Student: The target is a COG3650 family protein from Novosphingobium.

Target sequence: MPGDAADHRPWNGITAQETVHFMGTEPFWNGTVGPRGLTYATPGDEKGETAPVTRFAGRGGVSFSGVLSDKPTTLVVTPGECSDGMSDARYPFIVTLRIGETTLKGCGWTDREPRSRTGG

Starting minibinder: LSVEEILERIERVRSEEDVEELISVIALYFKERGKVDEEILRELFKALSRHADKNLPDYDFYPNPLAFKILRALAQ

Tutor: All structures and effects of sequence changes here come from computational prediction, not measurement.

Student: What does Y62S do to the binder?

Tutor: It is predicted to be severely damaging. Y62, in a binder loop, rests against the target's A89 and R115, and with serine no reliable bound arrangement emerges. The small side chain probably cannot replace the surface the ring covers.

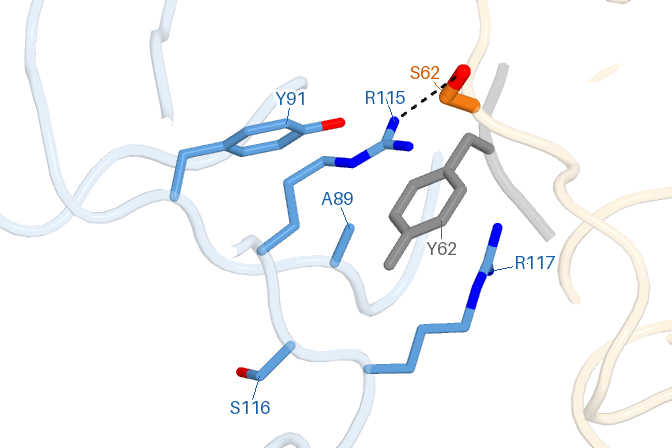
Y62S near target A89, R115 and R117, with the old side chain gray, the new one orange and target residues blue. In every panel, a dashed line is a polar contact in that particular model; a bond that most other predictions lack is treated as absent in the text.

Student: What about F45W, in helix 3?

Tutor: Predicted affinity decreases sharply. F45 lies against the target's M86, whereas the tryptophan variant has no dependable placement on the target. Both residues are aromatic, so the larger ring may simply not fit.

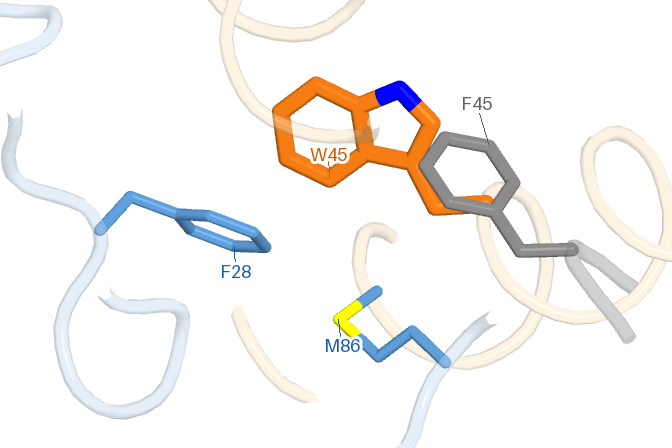
F45W with target F28 and M86.

Student: And K46R, in the same helix?

Tutor: This variant is predicted to bind better. Lysine touches the target's M86; arginine keeps that contact and adds a hydrogen bond to the backbone of G85. Its longer reach and broad guanidinium group plausibly suit this loop. The binder's F68 also gains contact with target A41. K46R is carried forward.

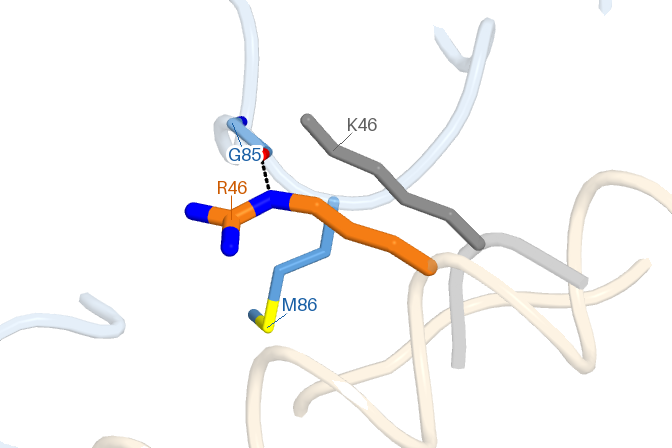
K46R beside target G85 and M86.

Student: How does N64M compare with the best design so far?

Tutor: It is computed to be unfavorable. N64, in helix 4, touches the target's M23 and forms hydrogen bonds with N30 and the backbone of G24 and W29. Methionine lies against M23, G24 and F28 but cannot supply those bonds. These strands appear to need a polar partner, so asparagine stays.

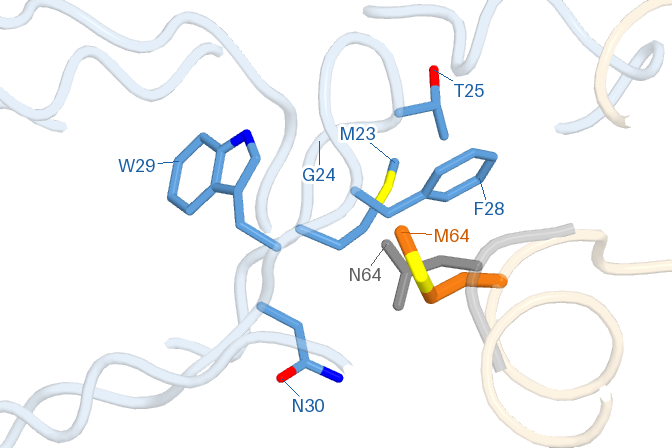
N64M among target M23, G24, F28, W29 and N30.

Student: What happens with L41D?

Tutor: It is predicted to be highly damaging. L41, in helix 3, meets the ring of the target's F28, and with aspartate the complex can no longer be modelled with confidence. Burying a charge against a nonpolar ring is a likely cost.

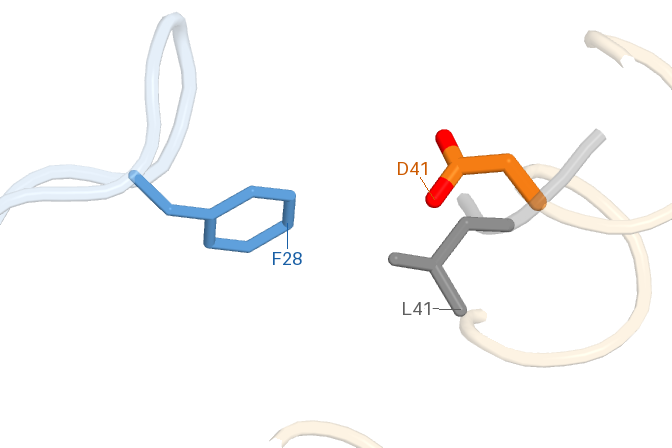
L41D near target F28, with the variant laid onto the earlier design's pose.

Student: And E38Y/L71E together?

Tutor: Predicted affinity increases. In helix 3, E38 touches the target's F28, while tyrosine reaches both F28 and E26. In helix 4, L71 touches F28 and P43, while glutamate keeps only P43. The binder also gains salt bridges from R50 to target D88 and from D60 to target R115.

An aromatic ring may suit F28 and the acidic E26 better than a negative charge does, but this variant cannot separate the substitutions. Both join K46R in the best design so far.

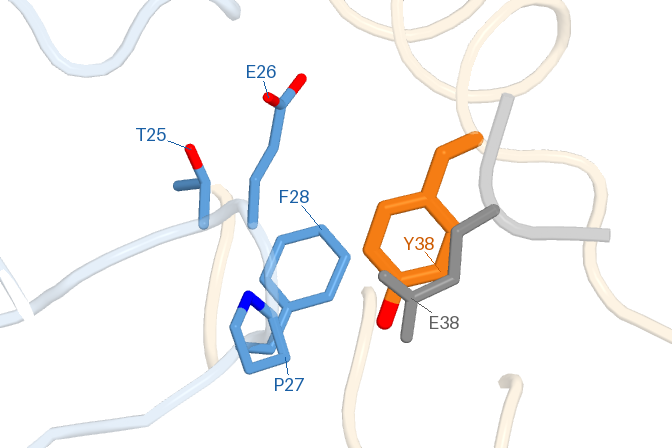
E38Y, one of the paired substitutions, beside target E26, P27 and F28.

Student: What does D60P do in the binder's loop?

Tutor: The variant is predicted to bind worse. Aspartate forms a salt bridge with the target's R115, while proline only grazes R117. The neighboring binder residue F61 also loses its backbone hydrogen bond to R115. Removing the charge and restricting the loop could both contribute, and D60 is retained.

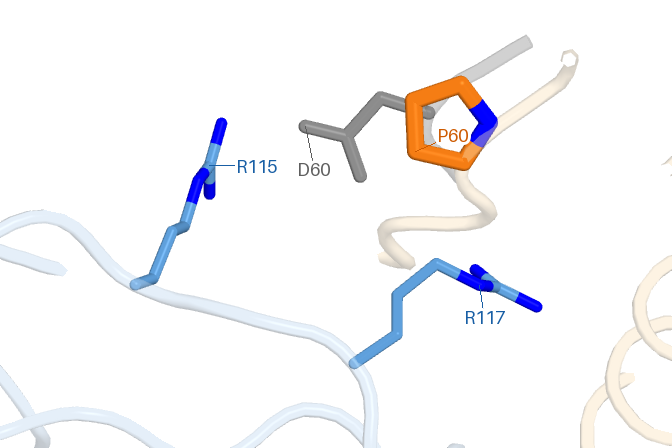
D60P with target R115 and R117.

Student: What does N64M do now that Y38 and E71 are present?

Tutor: Here it is computed to be strongly unfavorable. Methionine touches the target's M23, F28, W29, N30 and P43, but asparagine's hydrogen bonds to the G24 and W29 backbone are gone. Their loss in both backgrounds suggests that broader nonpolar contact is a poor exchange for them.

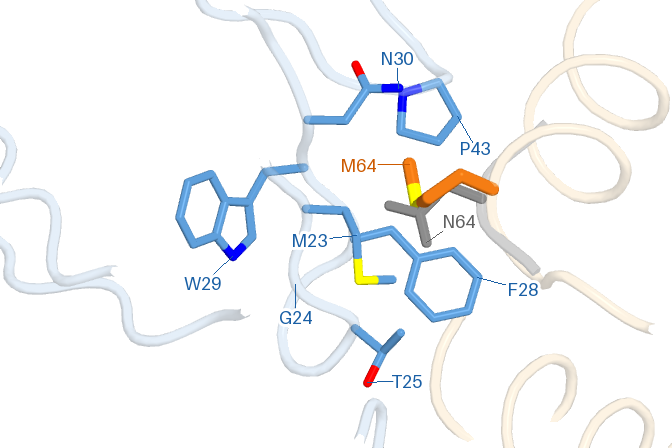
N64M with target M23, G24, F28, W29, N30 and P43.

Student: How about its neighbor, P63I?

Tutor: Predicted affinity decreases. P63, at the start of helix 4, sits against the target's M86, and isoleucine touches D84 as well. However, the binder's R50 and D60 lose their salt bridges, and F61 leaves target S87. Proline's rigidity may help position the preceding loop.

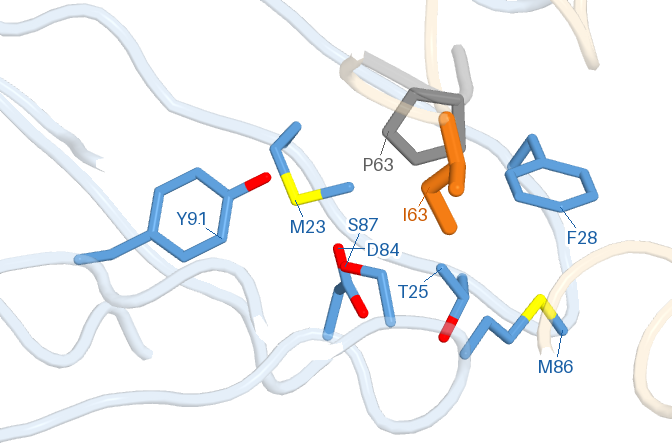
P63I near target D84, M86 and S87.

Student: And L41V?

Tutor: It is predicted to be damaging. Valine still touches the target's F28, but surrounding contacts rearrange, and the binder's R42 loses its salt bridge to target E26. The cause is uncertain, though this result and L41D together suggest that leucine's reach matters along with its nonpolar character.

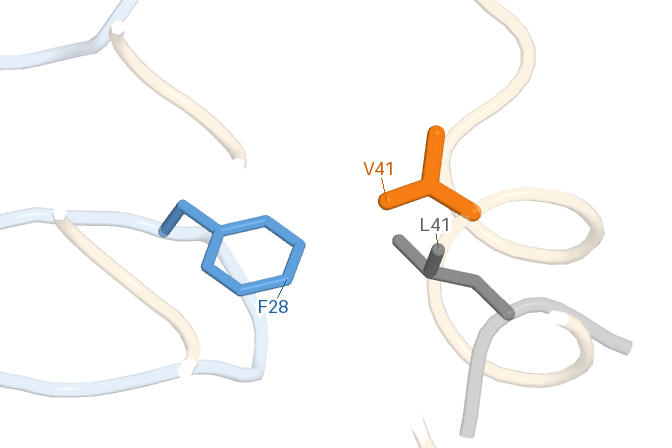
L41V beside target F28.

Student: What is the effect of F68R?

Tutor: This variant is predicted to bind far worse. F68, in helix 4, nestles among the target's F28, A41, T42, P43 and E46. Arginine keeps only the contact with E46. An opposite charge nearby apparently cannot compensate for a ring that fills this patch.

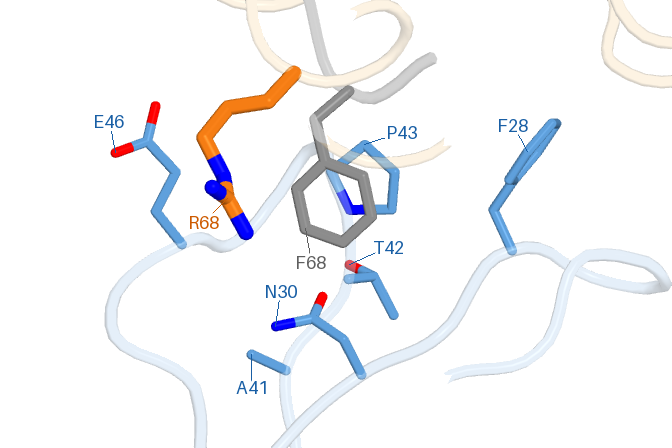
F68R among target F28, A41, T42, P43 and E46.

Student: What about A67G, just before it?

Tutor: That is predicted to be advantageous. Alanine contacts the target's F28, while glycine hardly reaches it. Elsewhere, the binder's S49 and the F61 backbone gain hydrogen bonds to target R117, although the backbones of P57 and Y59 lose theirs.

Removing the methyl group may let the binder settle differently, but the local contacts do not explain the gain, and glycine usually destabilizes helices. A67G becomes part of the best design so far.

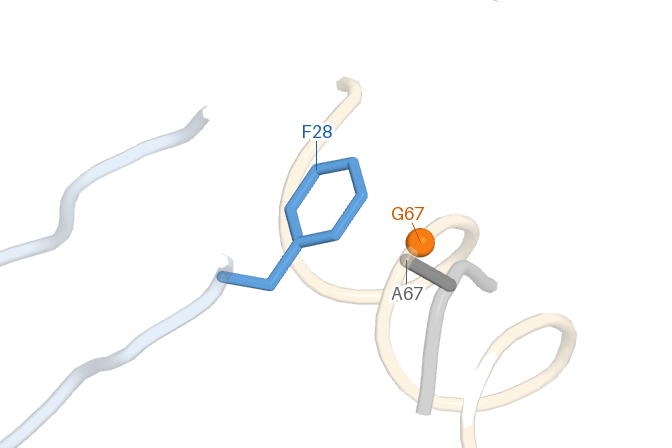
A67G next to target F28.

Student: What if E71L restores the original leucine?

Tutor: It is predicted to be tolerated, with essentially no change. Glutamate touches the target's P43, and leucine touches both P43 and F28, to no evident benefit. This suggests that E38Y supplied the earlier pair's gain, although the background now includes G67. E71 stays.

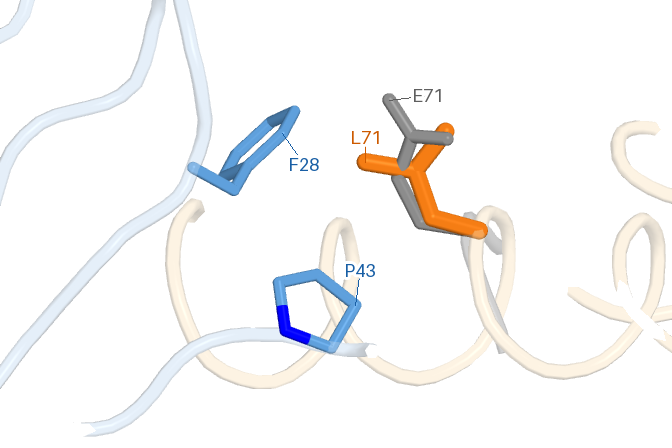
E71L with target F28 and P43.

Student: How does F45L/R72V fare?

Tutor: The pair is computed to be very unfavorable. Leucine at 45 keeps contact with the target's M86 and adds F28. Valine at 72, in helix 4, touches P43 and E46 but lacks arginine's salt bridge to E46. The backbone hydrogen bond between binder R46 and target M86 also disappears. Either the lost ring or the lost charge could be responsible.

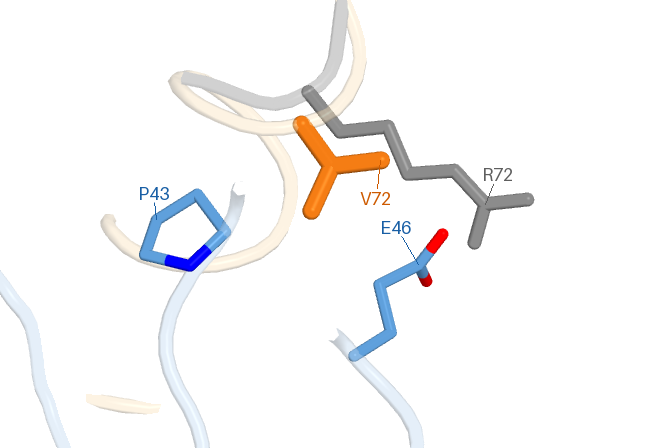
R72V, one of the paired substitutions, near target P43 and E46.

Student: And F45E/F61E?

Tutor: Predicted affinity decreases greatly, and the binder shifts on the target. Glutamate at 45 touches the target's M86, as phenylalanine does, and also S87. F61 rests on S87 and hydrogen bonds to R117 through its backbone, while its replacement only brushes R115 and R117. The binder's R46 loses its hold on G85 and M86 too.

Added negative charges may suit this loop poorly, since it carries D84 and D88, but neither substitution can be blamed alone.

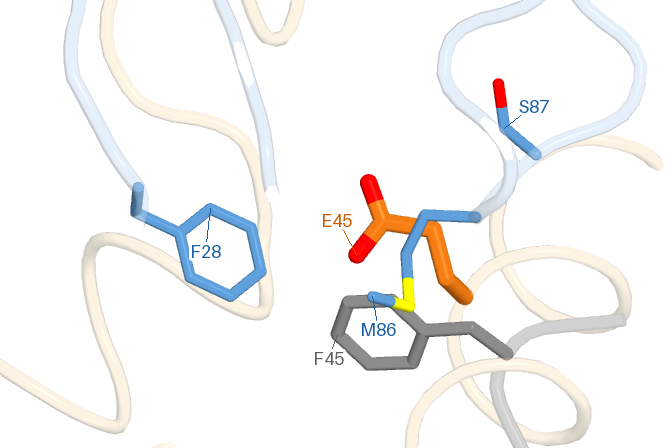
F45E, one of the paired substitutions, with target F28, M86 and S87.

Student: What happens with R42W/F68H?

Tutor: The combination is predicted to be strongly damaging. R42, in helix 3, touches the target's M86 and forms a salt bridge with E26; tryptophan contacts G85 instead. Histidine at 68 keeps T42 and P43 and hydrogen bonds to N30, but gives up F28, W29, A41 and E46. The lost charge pair and the smaller, more polar ring are both plausible causes.

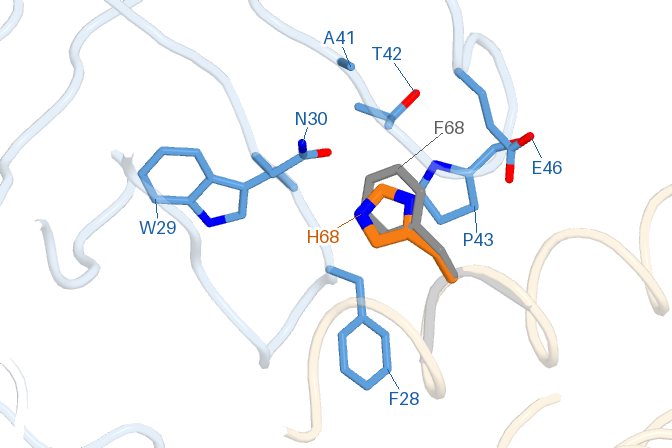
F68H, one of the paired substitutions, among target F28, W29, N30, T42 and P43.

Student: And G67M/F68W?

Tutor: This variant is predicted to bind much worse. Methionine at 67 reaches the target's F28 and P43, where glycine makes almost no contact. Tryptophan at 68 retains most of phenylalanine's partners but loses F28 and W29. The added bulk may displace the ring from that side of the patch, though the individual effects remain unresolved.

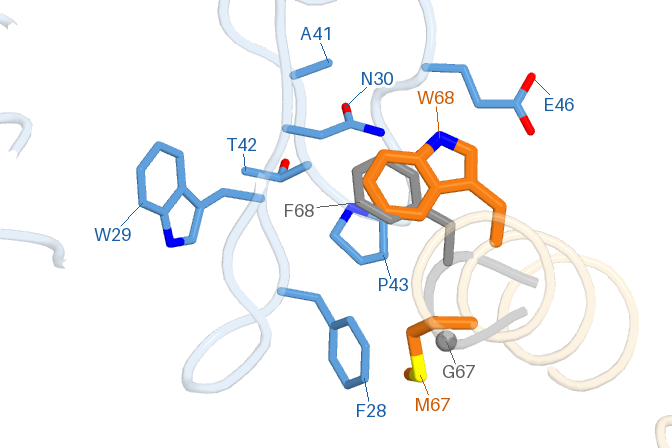
G67M/F68W with target F28, W29, N30, P43 and E46.

Student: Which design comes out best overall?

Tutor: The one carrying E38Y/K46R/A67G/L71E. It is predicted to bind far better than the starting design, with a confidently modelled interface.

Final sequence: LSVEEILERIERVRSEEDVEELISVIALYFKERGKVDYEILRELFRALSRHADKNLPDYDFYPNPLGFKIERALAQ

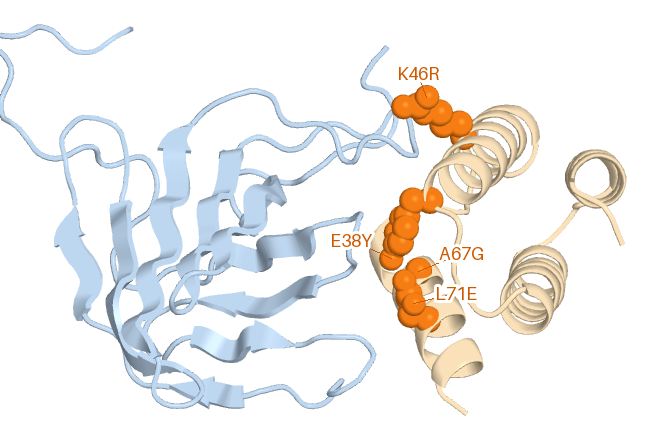
The final complex, with the target pale blue, the binder pale orange and side chains that differ from the start as orange spheres.

Student: What does this target want from a binder?

Tutor: The predictions favor well-fitted nonpolar side chains around the target's F28 and M86: binder L41 touching both, F45 and P63 against M86, and F68 spanning F28 to P43. They favor Y62 against target A89 and R115, and probably Y38 beside E26 and F28. Glycine is preferred to alanine at 67, while 71 accepts glutamate or leucine.

Among the polar positions, they favor binder N64 and R46, which hydrogen bond to the target's backbone, and D60 near its R115 and R117. The binder's F61, R42 and R72 also look worth keeping, the arginines for their salt bridges to target E26 and E46, although these positions change only in paired substitutions.

The predictions argue against a charge or a shorter side chain at 41, tryptophan at 45, proline at 60, serine at 62, isoleucine at 63, methionine at 64 and arginine at 68. Extra contact alone is a poor guide, especially when it costs a backbone hydrogen bond.